# A nanobody at the surface of a bacterial globin

Our starting design was a 126-residue nanobody set against a globin from Desulfocapsaceae.

The target sequence: MERKTGYGKDVFNMLGGVEGVRALANCFYDIMDDIPEARKIRDMHPKNLGPTRENLTLFLCGWLGGPSLYKDKYGSINLTNHHALLPINVAEKEMWLTCMKRALEQQPIENDLKIFLLERFRMPAEKICAWCQKQLLQIAHCESRPPS

The starting nanobody: QVQLVESGGGLVQPGGSLRLSCAASGSDGVVVITGWYRQAPGKQRELVAHIRMGRPPNYADSVKGRFTISRDNAKNTVYLQMNSLKPEDTAVYYCNEVRLDGPFILVPGGKVYDSWGQGTQVTVSS

Here is the predicted structure of the unmutated complex.
Amino acid sequence: MERKTGYGKDVFNMLGGVEGVRALANCFYDIMDDIPEARKIRDMHPKNLGPTRENLTLFLCGWLGGPSLYKDKYGSINLTNHHALLPINVAEKEMWLTCMKRALEQQPIENDLKIFLLERFRMPAEKICAWCQKQLLQIAHCESRPPS
Amino acid sequence: QVQLVESGGGLVQPGGSLRLSCAASGSDGVVVITGWYRQAPGKQRELVAHIRMGRPPNYADSVKGRFTISRDNAKNTVYLQMNSLKPEDTAVYYCNEVRLDGPFILVPGGKVYDSWGQGTQVTVSS
């Protein structure tokens, strides 16, 4: 039990509010653009990352205990809905987390908070990876259905 | 704005061949599914072939071995090569793209854009 648990709403403020979250999101995508190993997950994103960076910033603000900016702009949030369309396996999950780890390492925050945040990101990453793998087992059924 | 423009339809004899093209204009989001559907008069629109990102093409049983879907990412164009055409293949053929835009992978969000072309007529008649 070496990590702090239950930072609660303080995580948003400890990261520096909206602009701190934006700095993390921008750094994360800069890293994904720069390292060759991330090419596969990078290619799952649009060529222009401008809106992508902004949307991650808005989401993380609410997710980390700040204002619900993403929900205010887009309505309800469904973690698994859109990811079912992406070919995400364990390798893609781990590369995503690697990019986030490196981005966190560049932030002016305590090491304990960096570790806490990375583990907090791992939880939904595991859920999404498992969901995408489950959809692979159902591909034949889904591909024979008309479009929604 | 994404617009899909089909071309290559027409009248052909049974046993003949046609190549359909679907050019996408605009670059919003990332293409996660691209494919071809068809609708004969009085029938429901049905899947012909599609490609999901990172996966091999999938085909309707009625066209397997005769039709080939392919994509040229540099040109943002998907093709349907149709060989050994039968009168039963007569239909309006529509291209479809599903795109994602937003802060994806392992984080919720983004928009799903489901875009359709205007359709191109394929008629197989002697």
């Amino acid at each position: 039990m070496e990590r702090k648990t239950g930072y609660g709403k303080d995580v948003f403020n400890m990261l520096g509010g909206v602009e701190g979250v934006r700095a993390l999101a921008n750094c994360f995508y800069d890293i994904m653009d720069d390292i060759p190993e991330a090419r596969k997950i990078r290619d799952m994103h649009p060529k222009n990352l401008g809106p992508t960076r902004e949307n991650l910033t808005l989401f993380l603000c609410g997710w980390l205990g700040g204002p619900s900016l993403y929900k205010d702009k887009y309505g309800s949030i469904n973690l698994t809905n859109h990811h079912a369309l992406l070919p995400i396996n364990v390798a893609e999950k781990e590369m995503w987390l690697t990019c986030m780890k490196r981005a966190l390492e560049q932030q002016p925050i305590e090491n304990d908070l960096k570790i806490f945040l990375l583990e907090r990101f791992r939880m939904p990453a595991e859920k999404i990876c498992a969901w995408c793998q489950k959809q692979l087992l159902q591909i034949a059924h889904c591909e024979s259905r008309p479009p929604s | 704005q994404v617009q899909l423009v089909e071309s290559g339809g027409g009248l052909v004899q049974p046993g003949g061949s046609l190549r359909l093209s679907c050019a996408a204009s605009g670059s919003d989001g990332v293409v996660v599914i691209t494919g071809w559907y068809r609708q004969a008069p009085g029938k429901q629109r049905e899947l012909v072939a599609h490609i999901r990102m990172g996966r091999p093409p999938n085909y309707a049983d009625s066209v397997k071995g005769r039709f080939t879907i392919s994509r040229d990412n540099a040109k943002n164009t998907v093709y349907l090569q149709m060989n050994s055409l039968k009168p039963e293949d007569t239909a309006v053929y529509y291209c479809n793209e599903v795109r994602l835009d937003g802060p994806f992978i392992l984080v919720p969000g983004g928009k799903v854009y489901d875009s359709w072309g205007q359709g191109t007529q394929v008629t197989v008649s002697s």

Every structure and outcome here came from computational prediction, and none was measured. Numbering runs sequentially along each chain, without an antibody scheme.

The binder's CDR3 laid a hydrophobic stretch, P103 to P108, among target residues including M44, F59 and W96. CDR1 touched target M44 and L85, while CDR2 reached target P87 and E143. Each candidate was made from the best design so far, which we will call the parent.

## CDR3 and its neighbouring loops

We began with G54->Y in CDR2 and V107->P in CDR3, and predicted binding moved upward. Glycine had only grazed target P87, whereas tyrosine lay against target K40, D43 and P87 and hydrogen-bonded to D43. Proline kept target L56 and F59 but traded W96 for Y70. The pose shifted too, so neither mutation could take sole credit. Both were carried forward.

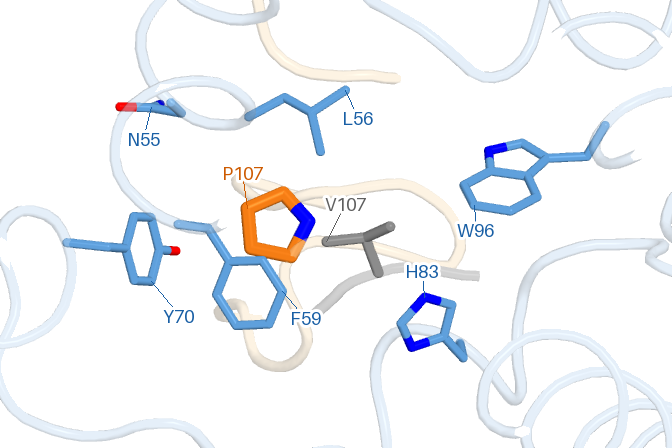
V107->P, with the old side chain gray, the new one orange, and target residues including L56, F59, Y70 and W96 blue. Dashes in these pictures mark polar contacts in a single prediction; the description keeps to bonds found in a majority of the models.

Next we examined V30->G in CDR1 with F104->V in CDR3, and modelled binding was essentially unaffected. Glycine largely let go of target M44, H45 and P46. Valine kept most of phenylalanine's hydrophobic partners and made backbone hydrogen bonds to target H45 and W96, perhaps compensating. The parent stayed.

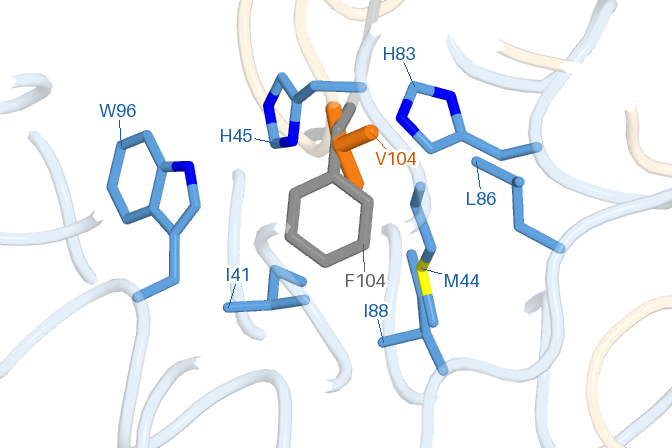
F104->V among target I41, M44, H45, I88 and W96.

## CDR2 and the helix around target E143

With R52->A installed in CDR2, the nanobody was predicted to be an equivalent binder, and the parent stood. Alanine gave up a salt bridge to target E143 and most of the contact with I139, suggesting that this charge pair contributed little overall.

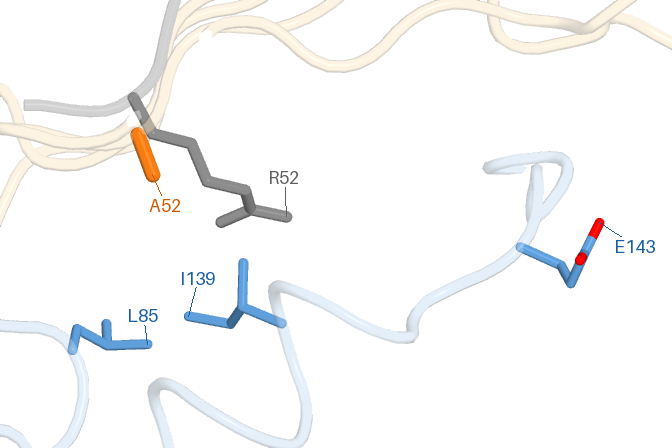
R52->A beside target L85, I139 and E143.

For R55->H, also in CDR2, the prediction was no real change in affinity. Arginine had only brushed target E143, and histidine only brushed target P87, so little seemed at stake. It was not kept.

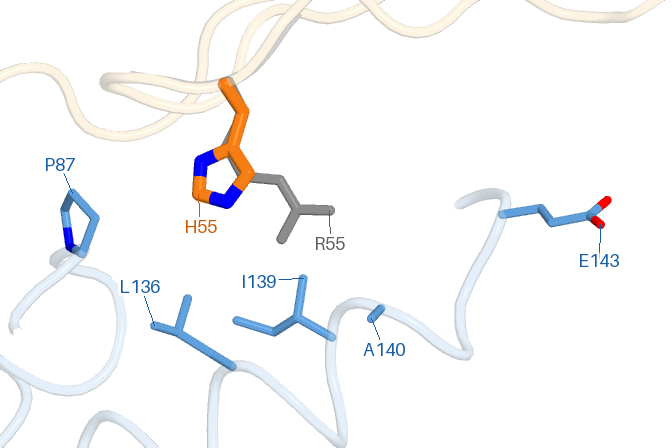
R55->H with target P87, I139 and E143.

With R52->L and R55->V together, computed affinity fell. Leucine touched target I139 but could not form the salt bridge, and valine found no stable partner. Because alanine had been tolerated at 52, the missing bridge alone was an unlikely cause. A more distant loss, the backbone hydrogen bond from binder I105 to target H83, may have mattered.

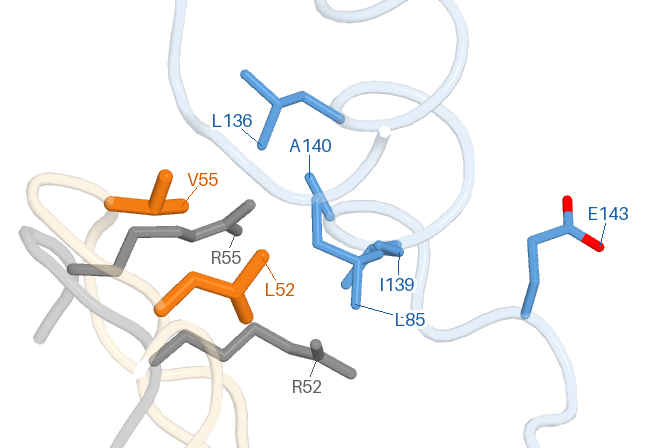
R52->L and R55->V with target L136, I139 and E143.

## The loops facing target D43 to F59

V30->M in CDR1 made for a far worse predicted binder. Valine had rested against target M44, H45 and P46, and a longer side chain may not have fitted there. The candidate could not be placed reliably, so crowding remained an inference.

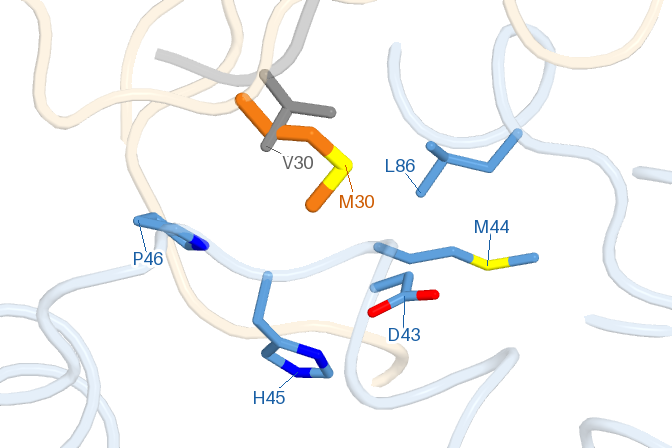
V30->M near target M44, H45 and P46.

Y54->G in CDR2 with P107->F in CDR3 sent predicted binding downward. The pair removed tyrosine's ring and hydrogen bond at target D43, and put a bulky group where proline had met target L56, F59 and Y70. No dependable binding arrangement emerged, and the two effects could not be separated.

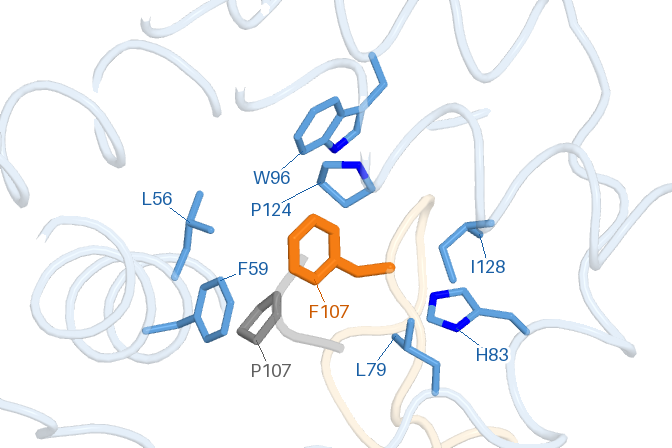
P107->F, laid onto the parent's pose, with target L56, F59, L79 and W96.

## Around target H82, H83 and W96

We then examined P103->T in CDR3, and modelled binding was enhanced. Proline's backbone had hydrogen-bonded to target H82, while threonine merely skimmed target Y70, H83 and L86. The contacts did not explain the gain, though removing proline's ring may have relaxed the loop. This became the parent.

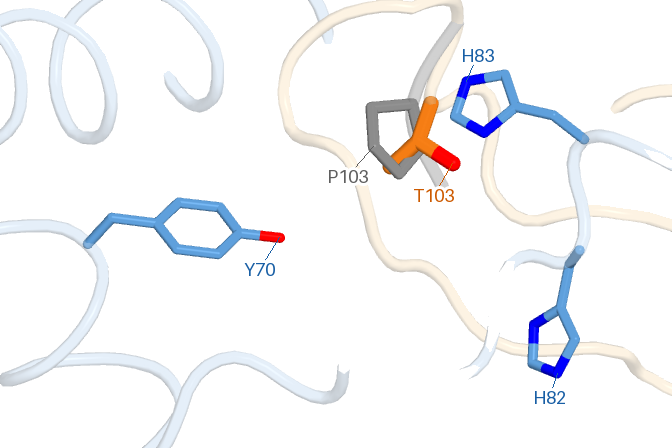
P103->T beside target Y70, H82 and H83.

With T103->L installed, we had an equivalent binder by prediction. Leucine settled against target H82 and H83 more fully than threonine had, yet the extra contact brought no evident benefit. Threonine stayed.

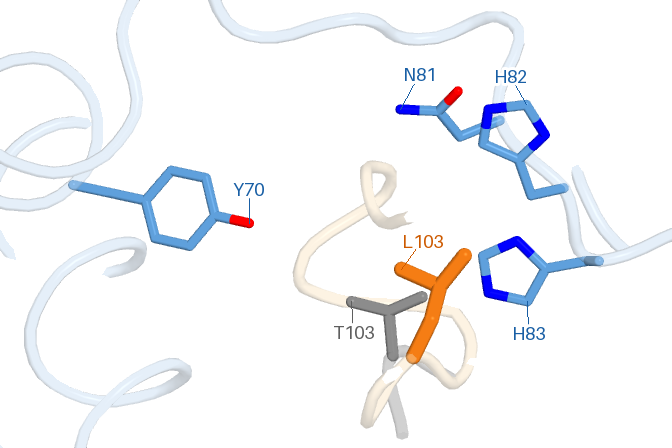
T103->L beside target Y70, N81, H82 and H83.

For V32->I in CDR1 with F104->I and P107->F in CDR3, the predicted outcome was a loss of affinity. Position 32 still touched target L85, but the pose changed. Residue 104 left the target's M44 and I88 patch for N55, L56, F59 and Y70, while F107 reached target W63, W96 and F121. Binder I105 lost target W96, A125 and I128, so the new aromatic packing may have displaced something more useful.

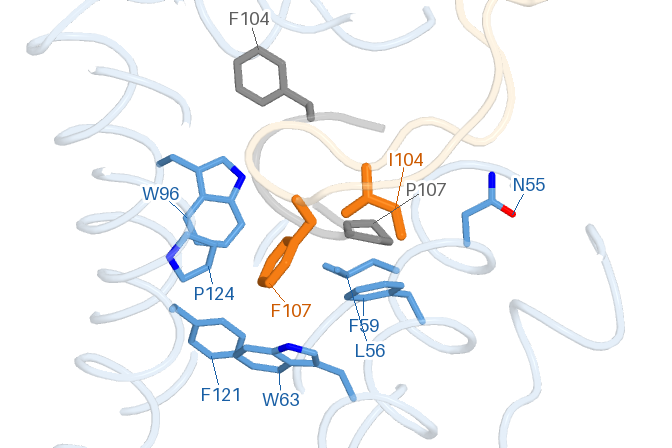
P107->F and F104->I, with the old binder laid onto the new pose, among target L56, F59, W63 and W96.

With V30->L in CDR1 and L100->R in CDR3, expected affinity fell steeply, and no trustworthy pose was found. Leucine enlarged the side chain facing target M44, as methionine had, while arginine brought charge to a position that had touched target L85 and L86. Either could have been responsible.

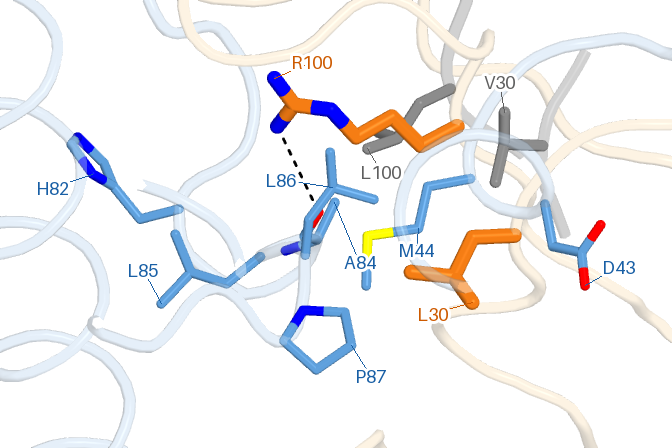
V30->L and L100->R near target M44, H82, L85 and L86.

F104->M, I105->V and P107->G, all in CDR3, made for a better predicted binder. As the pose shifted, residue 104 moved to target T52, N55 and L56. V105 took over much of phenylalanine's former patch, with backbone hydrogen bonds to target H45 and W96. G107 exchanged proline's packing for a backbone hydrogen bond to target H82. Added flexibility plausibly let the loop reseat, and all three entered the parent together.

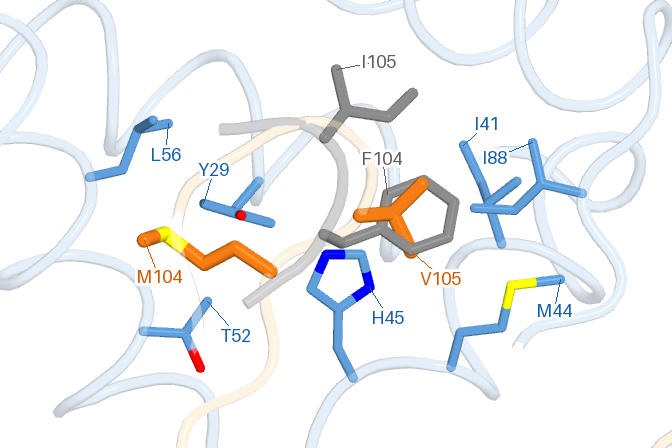
F104->M and I105->V among target M44, H45, T52, L56 and I88.

L100->H in CDR3 sent predicted binding sharply downward. Histidine retained leucine's partners, target H82 and L86, and even hydrogen-bonded to the H82 backbone. However, binder M104 lost its backbone bond to target H83, and binder T103 stopped packing against target H82. The polar ring may have unsettled the adjoining loop.

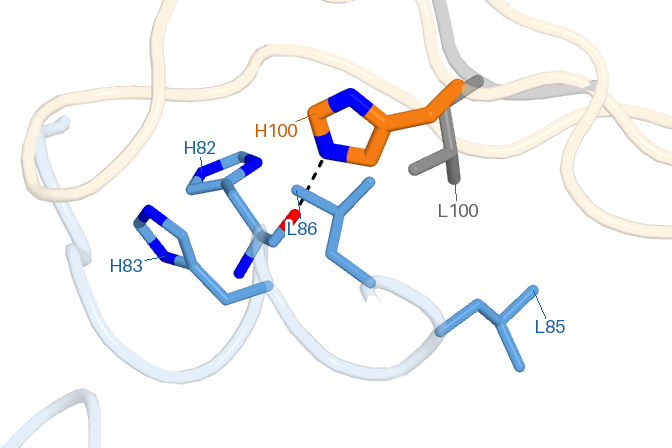
L100->H beside target H82, H83, L85 and L86.

We next examined V105->A with G109->E in CDR3, and computed binding was enhanced. Alanine touched target I41 and M44 and preserved valine's backbone bonds. Where glycine had offered only backbone, glutamate lay along target N78 to H83, hydrogen-bonding to the backbone from T80 through H83 and to the H83 side chain. A run of backbone amides suits a carboxylate, which made this a likely source of the gain, although neither mutation was tested alone. Both were carried forward.

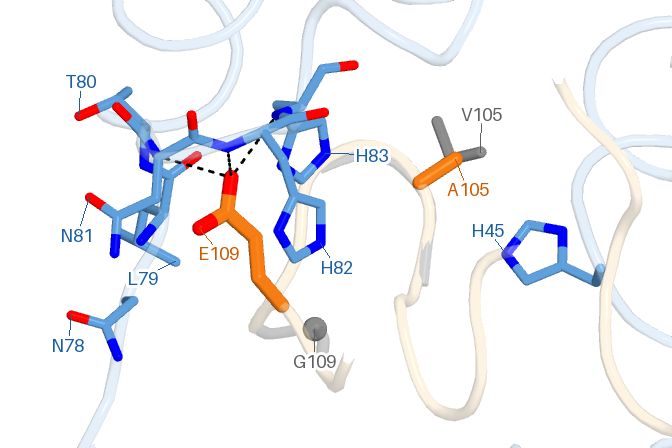
G109->E and V105->A with target H45 and N78 through H83.

With T103->I installed in CDR3, the prediction was a much inferior binder. Threonine now hydrogen-bonded to target H82, and isoleucine, lacking the hydroxyl, leaned on target L86 instead. Binder E109 also lost its hold on target L79 and T80. Leucine had been tolerated earlier, so either the reseated loop had come to need the hydroxyl or isoleucine's shape fitted poorly.

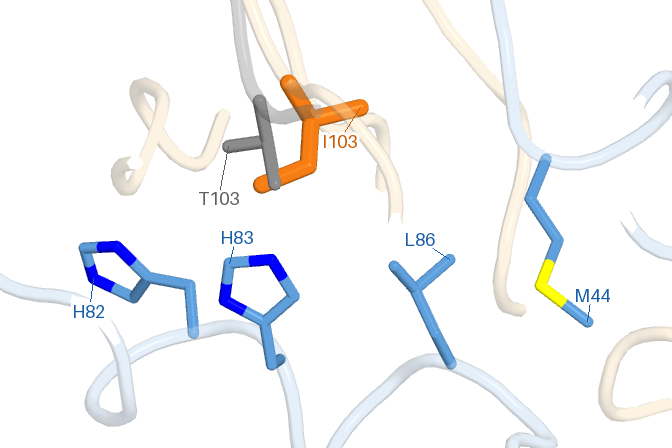
T103->I near target H82, H83 and L86.

## The edge around target C142

For I33->L in CDR1 with H50->Y in CDR2, the predicted outcome was a large loss of affinity. Residue 33 went from grazing target L85 to touching C142 and R145. Tyrosine replaced histidine's hydrogen bond to target E143 with packing against C142. Meanwhile, CDR3 lost hydrogen bonds to target H82 and H83, suggesting that changes at the edge had disturbed the centre.

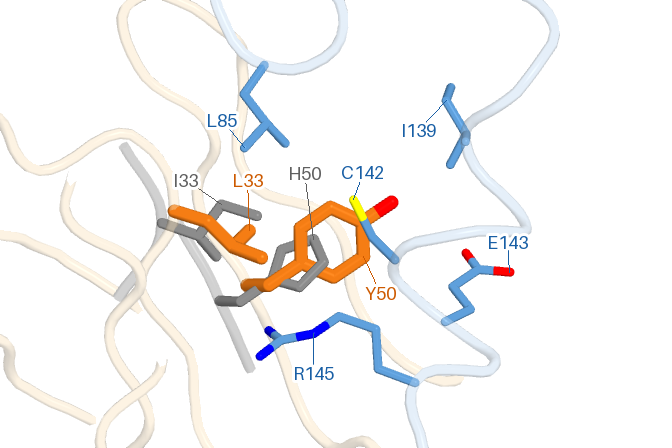
H50->Y and I33->L near target L85, C142, E143 and R145.

## What this globin wanted from a binder

The best design combined G54->Y, P103->T, F104->M, I105->A, V107->G and G109->E. It had a confidently modelled interface and was predicted to bind far better than the start.

Its sequence: QVQLVESGGGLVQPGGSLRLSCAASGSDGVVVITGWYRQAPGKQRELVAHIRMYRPPNYADSVKGRFTISRDNAKNTVYLQMNSLKPEDTAVYYCNEVRLDGTMALGPEGKVYDSWGQGTQVTVSS

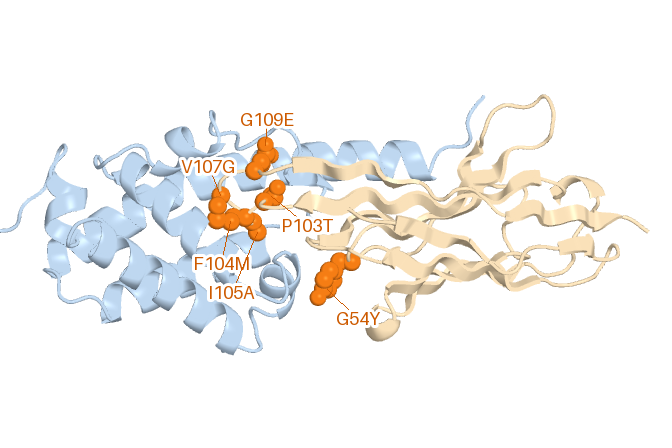
The whole final complex, with the target pale blue, the binder pale orange and side chains that differ from the start as orange spheres.

The predictions favored a CDR3 that combined hydrophobic packing with backbone hydrogen bonds to target H45, H83 and W96. In the best combination, flexible M104 met target L56, small A105 met target I41 and M44, and L106 met target W96 and I128. Glycine occupied 107, and the E109 carboxylate engaged target T80 to H83. Binder Y54 added a ring and a hydrogen bond at target D43. These mutations arrived in groups, so their individual shares remained uncertain.

Single mutations favored leucine over histidine at binder position 100, threonine over proline or isoleucine at 103, and valine over methionine at 30. The arginines at 52 and 55 each tolerated a replacement, although changing them together to leucine and valine fared worse. The predictions also disfavored candidates that enlarged residue 30, put a polar side chain at 100 or phenylalanine at 107, or gained peripheral contacts while loosening CDR3 from target H82 and H83.